Client: The site on small ribosomal subunit protein bS20, from Chlamydiota, is largely helical, with greasy side chains lying among acidic and basic ones. How does a nanobody cover the former while accommodating the charges?

The target sequence: MISPSNKTLTQKIFMTEEKKKNKRPTAQKRDIRNEKRRVINKSFKSEVRTTMRTFEGAWKNQDKEKTEEILKMVYRMVDKCVKRGIYKPNKAARIKATAYAQCAALAS

The starting nanobody: QVQLQESGGGLVQAGGSLRLSCAVSGITFRGFFMYWYRQAPGKQRELVAIINFGGFATYADSAKGRFTISRDNTKNTVYLQMDNLKPEDTAVYYCNAFNGNNDYWGQGTQVTVSS

Computed backbone of the complex, before any changes:
Amino acid sequence: MISPSNKTLTQKIFMTEEKKKNKRPTAQKRDIRNEKRRVINKSFKSEVRTTMRTFEGAWKNQDKEKTEEILKMVYRMVDKCVKRGIYKPNKAARIKATAYAQCAALAS
Amino acid sequence: QVQLQESGGGLVQAGGSLRLSCAVSGITFRGFFMYWYRQAPGKQRELVAIINFGGFATYADSAKGRFTISRDNTKNTVYLQMDNLKPEDTAVYYCNAFNGNNDYWGQGTQVTVSS
């Protein structure tokens, strides 16, 4: 009597390889999407950092008009970072509060 | 040496459109925020629009919904698309580049909107 386990083992190995092959295109699509998201998020973080540096420069120059307009940009960008999951809400709130206080110090 | 040269100004009837350009040379354009300002006769210069390195833009209230700032980092050029122009948009329009330390200005281009 031929053992069913030999036939079952061969079938399990084949099915596992087929599942791995079938999952490879899906796993590659997920990996590509995850890398694309990672690059976009890194770019957003870099843009926030550059925007904050430019804000600080305007503030140090006592340029109320530029400082106020860049503040609007800071608010929109950090809110977008929260929406995308790049920042937690508390981090965004701290960035906004600090920038607002600096800008308010220029107001007369 | 840094050069900001505005172009595209001129005379246009109310309701019309103009596209301003500012060609930038002598700097690493990618590191600069680009601005459009305007100054009408007898008025203080006012901010119109800002665009950051990554294309994120903000607008003065007077420009919202009618003006669009954009940039082409491959051409080192910033644009201001002005639609539905009104006589009160008549001004000299200035291009400005700022990176937190350096502040460069163009010579301006005249926009005149007739009724």
């Amino acid at each position: 009597m031929i053992s069913p386990s030999n036939k079952t083992l061969t079938q399990k190995i084949f099915m596992t390889e087929e599942k791995k092959k079938n999952k490879r295109p899906t796993a590659q699509k997920r990996d590509i999407r995850n890398e694309k998201r990672r690059v976009i998020n890194k770019s957003f973080k870099s843009e926030v950092r550059t925007t904050m540096r430019t804000f600080e420069g305007a503030w140090k120059n006592q340029d109320k008009e530029k400082t106020e307009e860049i503040l609007k940009m800071v608010y929109r960008m950090v809110d977008k970072c929260v929406k995308r999951g790049i920042y937690k809400p508390n981090k965004a709130a701290r960035i906004k509060a600090t920038a607002y206080a600096q800008c308010a110090a220029l107001a007369s | 040496q840094v050069q900001l040269q505005e172009s595209g100004g001129g005379l246009v009837q109310a309701g019309g459109s103009l596209r301003l350009s500012c060609a930038v040379s002598g700097i690493t354009f990618r590191g600069f925020f680009m601005y459009w300002y305007r100054q009408a006769p007898g008025k203080q210069r006012e901010l119109v629009a800002i665009i950051n390195f990554g294309g994120f833009a903000t607008y003065a209230d007077s420009a919202k919904g009618r003006f669009t700032i954009s940039r082409d980092n491959t051409k080192n050029t910033v644009y201001l698309q002005m639609d539905n122009l009104k006589p009160e948009d008549t001004a000299v329009y200035y291009c400005n580049a700022f990176n937190g330390n350096n502040d460069y200005w163009g010579q301006g281009t005249q926009v005149t909107v007739s009724s």

Consultant: That is the problem each substitution faces. Every gain, loss or unchanged result here is a computational estimate, as is every structure, and none is measured. Numbering runs sequentially along each chain, without an antibody scheme.

Client: What about glutamine in place of Phe33 with histidine in place of Gly100?

Consultant: The pair scores far below the starting design. Binder Phe33, in CDR1, lies against target Thr51, Thr54 and Met73, while Gly100, in CDR3, grazes target Arg53, Thr54 and Gly57. The candidate has no reliable placement, so its new contacts are unknown, and either substitution could be responsible.

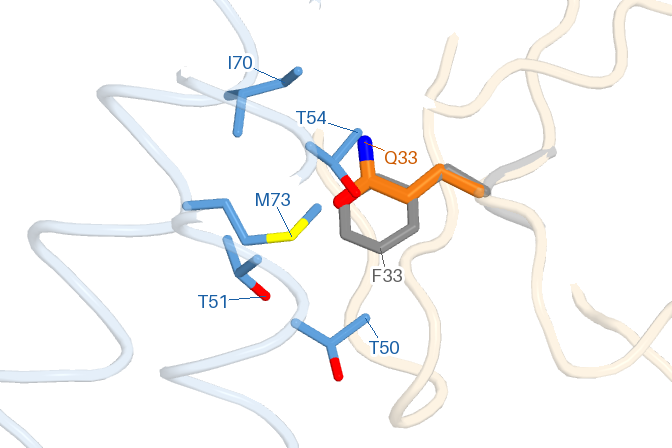
Glutamine in place of Phe33, laid onto the earlier pose near target Thr51, Thr54 and Met73, with the old side chain gray, the new one orange and target residues blue. These views use one predicted model apiece and draw its polar contacts as dashes; the text follows the consensus of the predictions, so the two can differ.

Client: And glutamine in place of Gly100, alone?

Consultant: It is much less likely to bind than the start, by the model, and the binding geometry becomes uncertain. Glycine may leave room beside the target's helix, or allow a backbone shape that other residues resist.

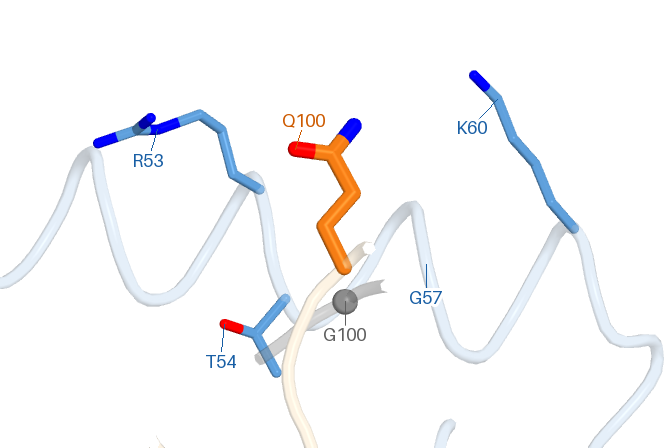
Glutamine in place of Gly100, near target Arg53, Thr54 and Gly57.

Client: Leucine in place of both Phe53 and Phe98?

Consultant: That is computed to be strongly unfavorable. Binder Phe53, in CDR2, rests on target Glu47, and Phe98, in CDR3, spans target Thr54, Gly57, Ala58 and Lys66. No dependable complex emerges. Leucine stays greasy but lacks a flat face, which might matter at either position.

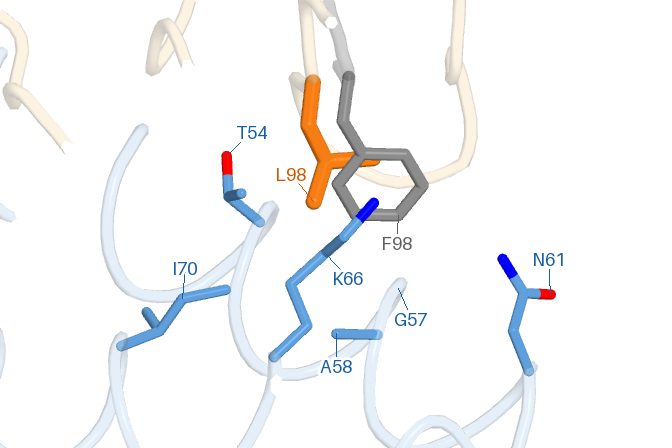
Leucine in place of Phe98, near target Thr54, Gly57, Ala58 and Lys66.

Client: Asparagine in place of Gly54, with aspartate in place of Gly100?

Consultant: This candidate scores far below the start and cannot be positioned with confidence. Binder Gly54, in CDR2, normally hydrogen-bonds through its backbone to target Glu47. Since replacing Gly100 can be costly alone, we learn little about asparagine.

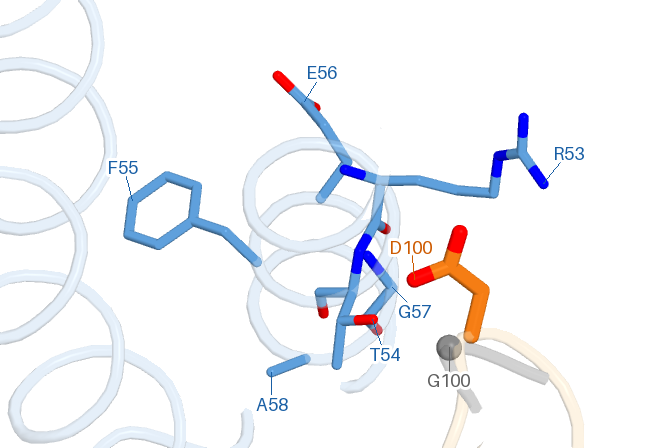
Aspartate in place of Gly100, laid onto the earlier pose near target Arg53, Thr54 and Gly57.

Client: How does serine in place of Phe33 fare?

Consultant: By the model, it is far less likely to bind, with no trustworthy arrangement. Serine is small and polar, so it probably cannot cover the target's threonine methyl groups and Met73 as the ring does.

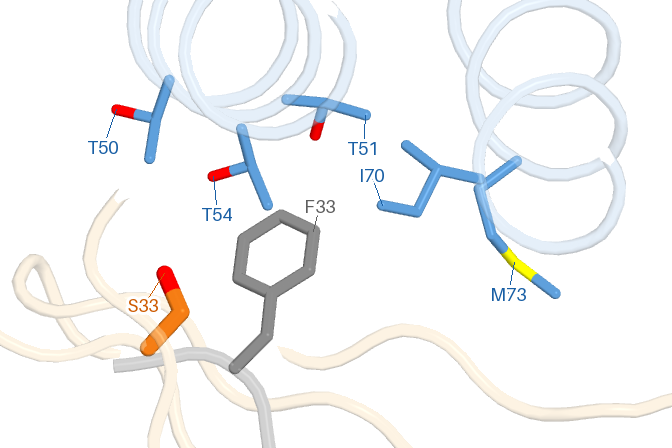
Serine in place of Phe33, near target Thr51, Thr54 and Met73.

Client: Asparagine in place of Phe53, plus valine in place of Phe98?

Consultant: Together they are computed to be very unfavorable, and the docking is uncertain. Valine may be too short to reach from target Thr54 to Lys66, but the ring against target Glu47 is also gone, so the causes cannot be separated.

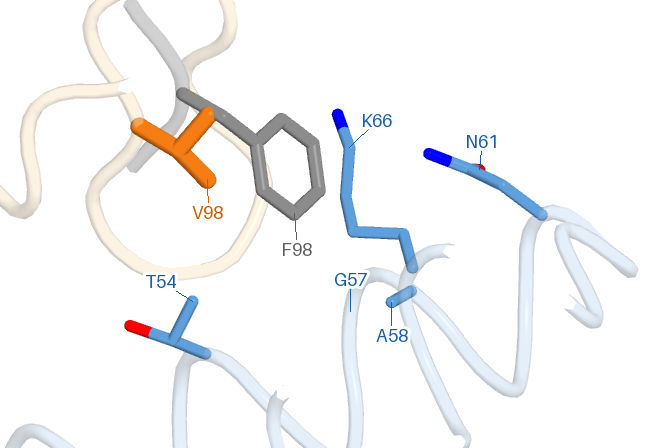
Valine in place of Phe98, near target Thr54, Ala58 and Lys66.

Client: Tyrosine in place of Phe56, with arginine in place of Gly100?

Consultant: They score far below the start. Binder Phe56, in CDR2, sits against target Met73, Met77 and Lys80. Tyrosine adds a hydroxyl there, and arginine could bring positive charge near target Arg53, though no reliable structure supports either explanation.

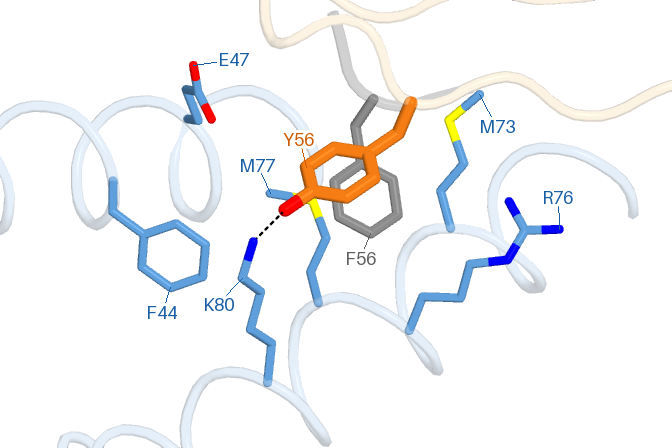
Tyrosine in place of Phe56, near target Met73, Met77 and Lys80.

Client: Aspartate in place of both Tyr35 and Gly100?

Consultant: Binding is much less likely, by the model. Binder Tyr35, in CDR1, leans on target Lys66. An acid could in principle pair with that lysine, but this candidate finds no convincing placement, and losing Gly100 may mask whatever the acid at 35 does.

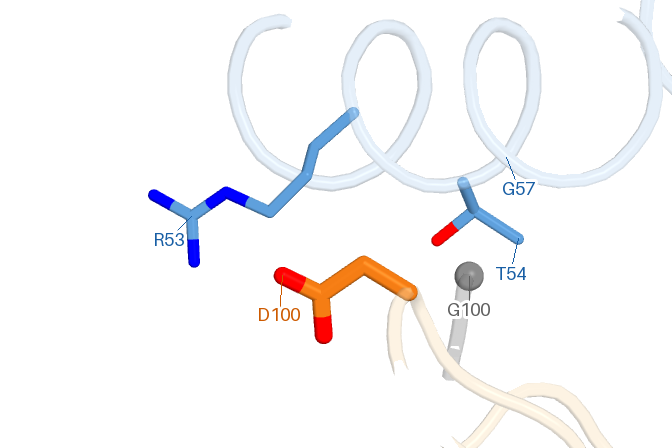
Aspartate in place of Gly100, laid onto the earlier pose beside target Arg53, Thr54 and Gly57.

Client: Histidine in place of Phe33 and proline in place of Phe56?

Consultant: The combination is computed to be highly unfavorable and leaves the geometry unresolved. Both original rings touch target Met73. Histidine is more polar and proline constrains the backbone, so either could disrupt that hydrophobic cover.

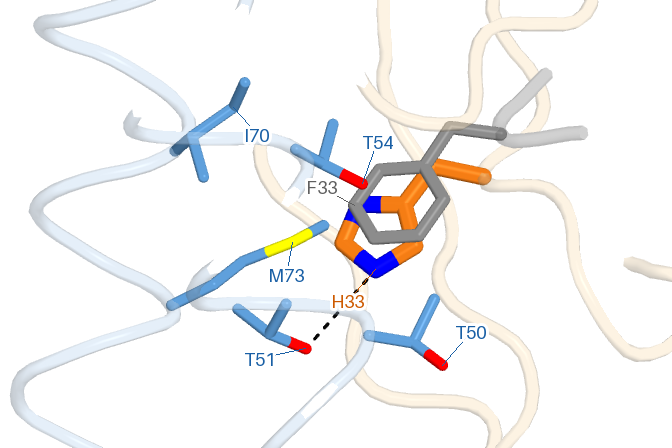
Histidine in place of Phe33, near target Thr51, Thr54 and Met73.

Client: What does tyrosine in place of Phe56 do on its own?

Consultant: It scores below the start, though less severely than when paired with arginine. Its placement is doubtful too. The only addition is a hydroxyl, which may be awkward to bury beside the target's methionines.

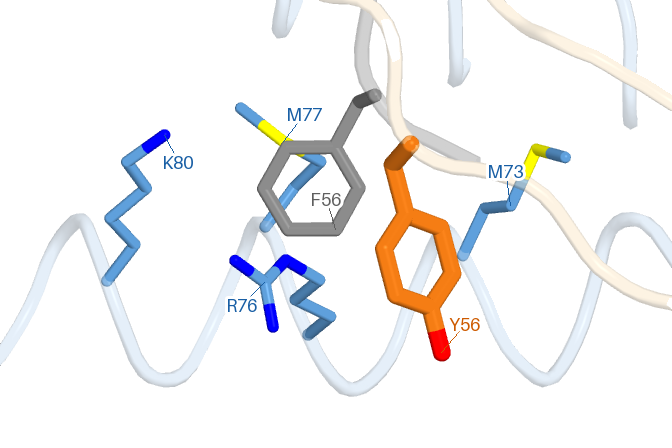
Tyrosine in place of Phe56, near target Met73, Arg76, Met77 and Lys80.

Client: And methionine in place of Gly54?

Consultant: That scores far above the start and becomes the best design so far. Where glycine offered a backbone hydrogen bond to target Glu47, methionine lies along target Ser43, Phe44 and Glu47. Its flexible, nonpolar chain plausibly covers surface that was left bare. Binder Ile50 also gains contact with target Ile70.

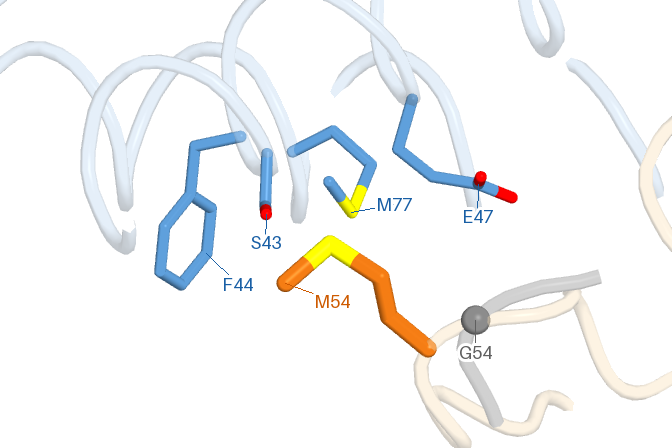
Methionine in place of Gly54, near target Ser43, Phe44 and Glu47.

Client: Keeping Met54, what about leucine in place of Ile50 and threonine in place of Ala57?

Consultant: The pair is computed to be unfavorable against the best design so far. In CDR2, leucine retains target Glu69 and Ile70 and adds Met73, while threonine preserves the backbone hydrogen bond to target Arg76. Binder Leu47 also gains target Lys66. These contacts do not explain the decline.

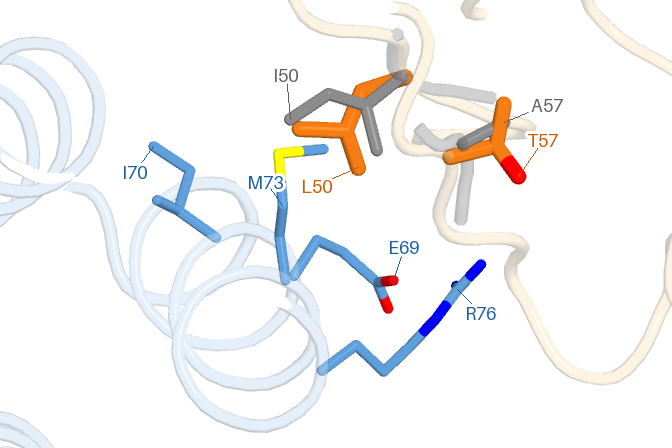
Leucine in place of Ile50 and threonine in place of Ala57, near target Glu69, Ile70, Met73 and Arg76.

Client: Alanine in place of Gly100?

Consultant: It is far less likely to bind than the Met54 design, by the model. One added methyl group leaves the complex without a dependable arrangement, which suggests very tight space or a need for glycine's backbone freedom.

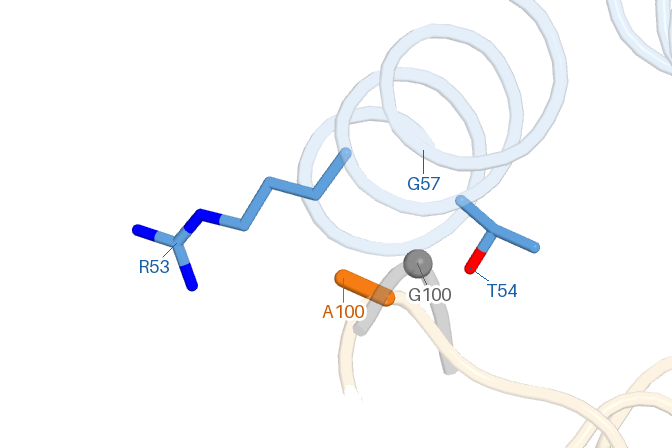
Alanine in place of Gly100, near target Arg53, Thr54 and Gly57.

Client: Isoleucine in place of Phe33, with leucine in place of Ile50?

Consultant: This candidate scores above the Met54 design, and both substitutions are carried forward. Binder Ile33 keeps target Thr54, gives up Thr51 and Met73, and reaches Ile70, while Leu50 picks up Met73. Binder Asn52 gains a hydrogen bond to target Thr51, and Phe56 meets target Arg76. Position 33 thus seems to need nonpolar bulk more than a ring, although neither substitution can take the credit alone.

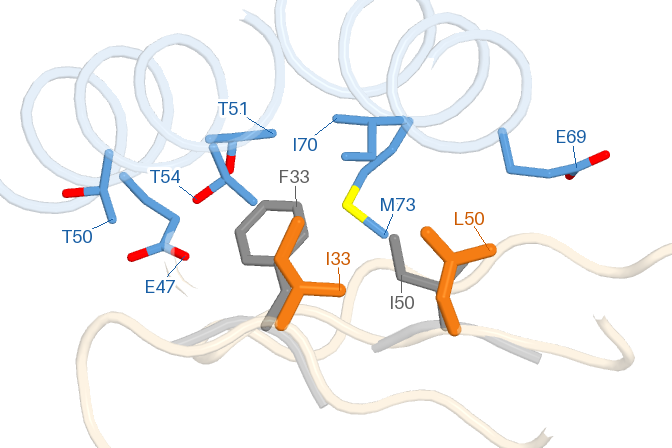
Isoleucine in place of Phe33 and leucine in place of Ile50, near target Thr54, Glu69, Ile70 and Met73.

Client: Isoleucine in place of Phe53 and leucine in place of Gly100?

Consultant: They are computed to be strongly unfavorable relative to the best design so far. By now binder Phe53 hydrogen-bonds to target Glu47 through its backbone. The candidate's own contacts are uncertain, and replacing Gly100 could be enough to account for the loss.

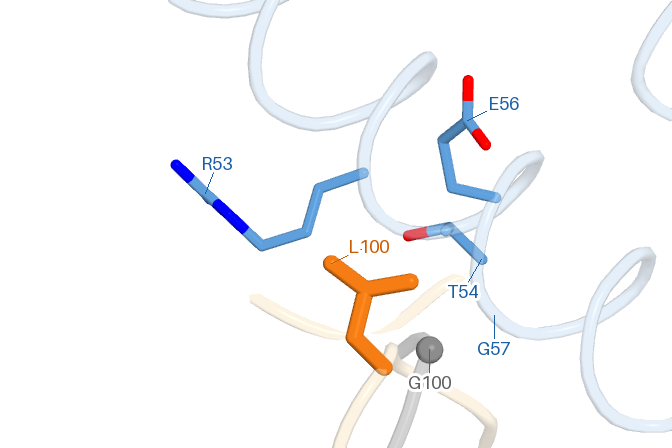
Leucine in place of Gly100, laid onto the earlier pose near target Arg53, Thr54 and Gly57.

Client: Arginine in place of Ile51, with leucine in place of Asn99?

Consultant: These score far below the best design so far. Position 51, in CDR2, only brushes target Met73 either way, and Leu99, in CDR3, adds a faint touch on target Thr50 to that on Thr54. Some contacts form elsewhere, but binder Leu47 loses its backbone hydrogen bond to target Glu65, Leu50 leaves target Ile70, and Asn52 stops resting on target Glu47. That suggests an indirect disturbance of the fit.

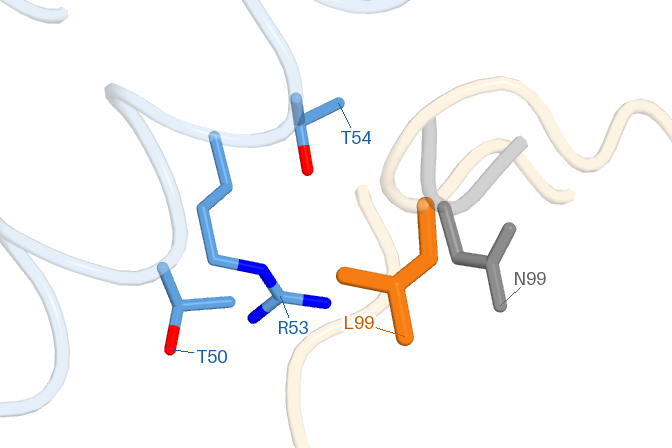
Leucine in place of Asn99, near target Thr50, Arg53 and Thr54.

Client: Asparagine in place of both Gly31 and Asp103?

Consultant: The pair scores about level with the best design so far and is not kept. Position 31, in CDR1, stays at the fringe near target Thr50. Position 103, in CDR3, loses its salt bridge to target Lys66, but binder Tyr37 gains a hydrogen bond to that lysine, perhaps compensating.

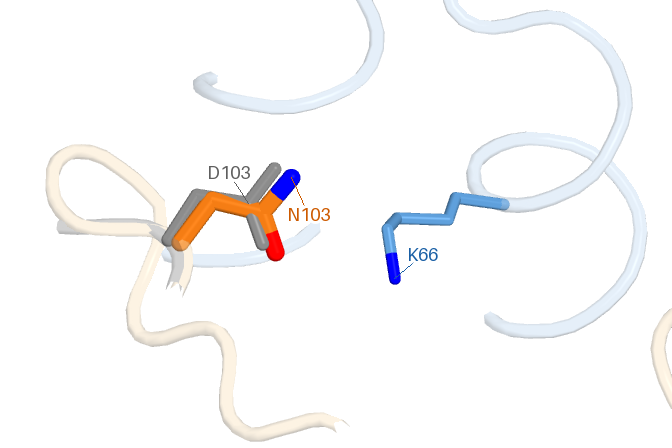
Asparagine in place of Asp103, near target Lys66.

Client: Phenylalanine in place of Tyr35, with glycine in place of Phe53?

Consultant: By the model, this is more likely to bind, and it becomes the best design so far. Without the hydroxyl, binder Phe35 touches target Ile70 as well as Lys66. Gly53 keeps the backbone hydrogen bond to target Glu47, so that bond needs no ring. Binder Arg30 gains a salt bridge to that glutamate, and Asn99 a backbone hydrogen bond to target Thr54. At target Lys66, binder Tyr37 trades nonpolar contact for a hydrogen bond, and Asp103 loses its salt bridge. Either substitution could drive the gain.

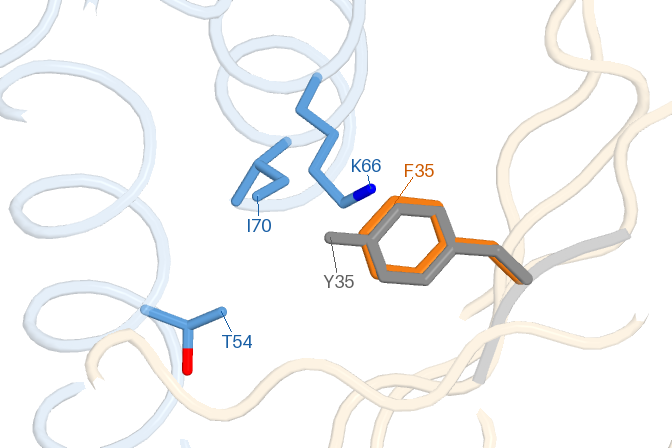
Phenylalanine in place of Tyr35, near target Lys66 and Ile70.

Client: Tryptophan in place of Phe98, with asparagine in place of Gly100?

Consultant: That is computed to be very unfavorable against the best design so far. Tryptophan keeps the old ring's contacts and hydrogen-bonds to the backbone of target Thr54, while Asn100 also skims target Ala58 and Asn61. However, binder Asn99 loses its bond to target Thr54, and Leu47 leaves target Lys66. The added bulk may displace the loop, but tryptophan cannot be judged apart from the loss of glycine.

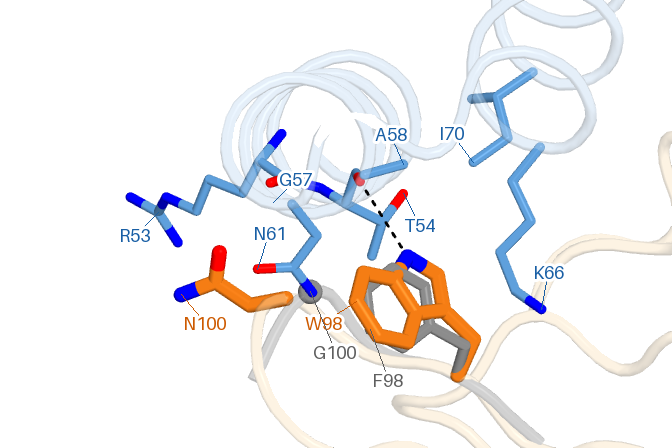
Tryptophan in place of Phe98 and asparagine in place of Gly100, near target Thr54, Gly57, Ala58 and Lys66.

Client: Which design comes out best overall?

Consultant: The one carrying Ile33, Phe35, Leu50, Gly53 and Met54. It scores far above the start, and its interface is predicted with confidence.

Its sequence: QVQLQESGGGLVQAGGSLRLSCAVSGITFRGFIMFWYRQAPGKQRELVALINGMGFATYADSAKGRFTISRDNTKNTVYLQMDNLKPEDTAVYYCNAFNGNNDYWGQGTQVTVSS

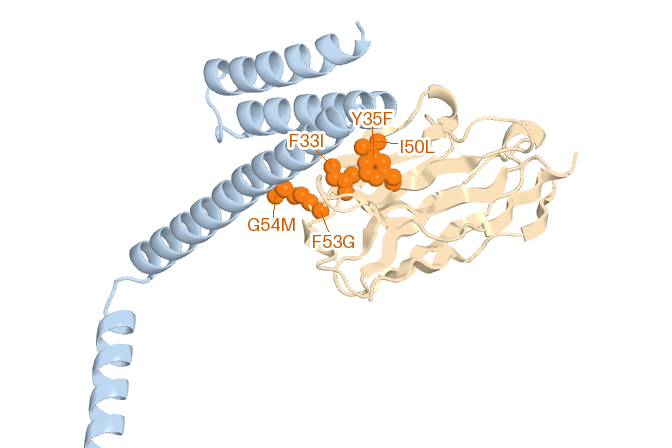
The whole final complex, with the target pale blue, the binder pale orange and side chains that differ from the start as orange spheres.

Client: So what does this target want from a binder?

Consultant: The predictions favor nonpolar cover with polar partners around it. Binder Ile33, Phe35 and Leu50 gather around target Ile70, Met54 and Phe56 meet target Phe44, and Phe98 spans target Thr54 to Lys66. Methionine at 54 is the one gain traced to a single substitution.

For the target's charges, they favor binder Arg30 and the Gly53 backbone at Glu47, binder Tyr37 and Asn96 at Lys66, and the backbones of binder Leu47 and Ala57 at Glu65 and Arg76, respectively. The salt bridge from binder Asp103 appears dispensable.

On the binder, they argue against polar residues at 33 and a hydroxyl on the ring at 56, and more tentatively against replacing Phe98, which is never changed alone. Most consistently, they favor keeping Gly100: it makes little contact, yet every candidate that replaces it is predicted to be far less likely to bind.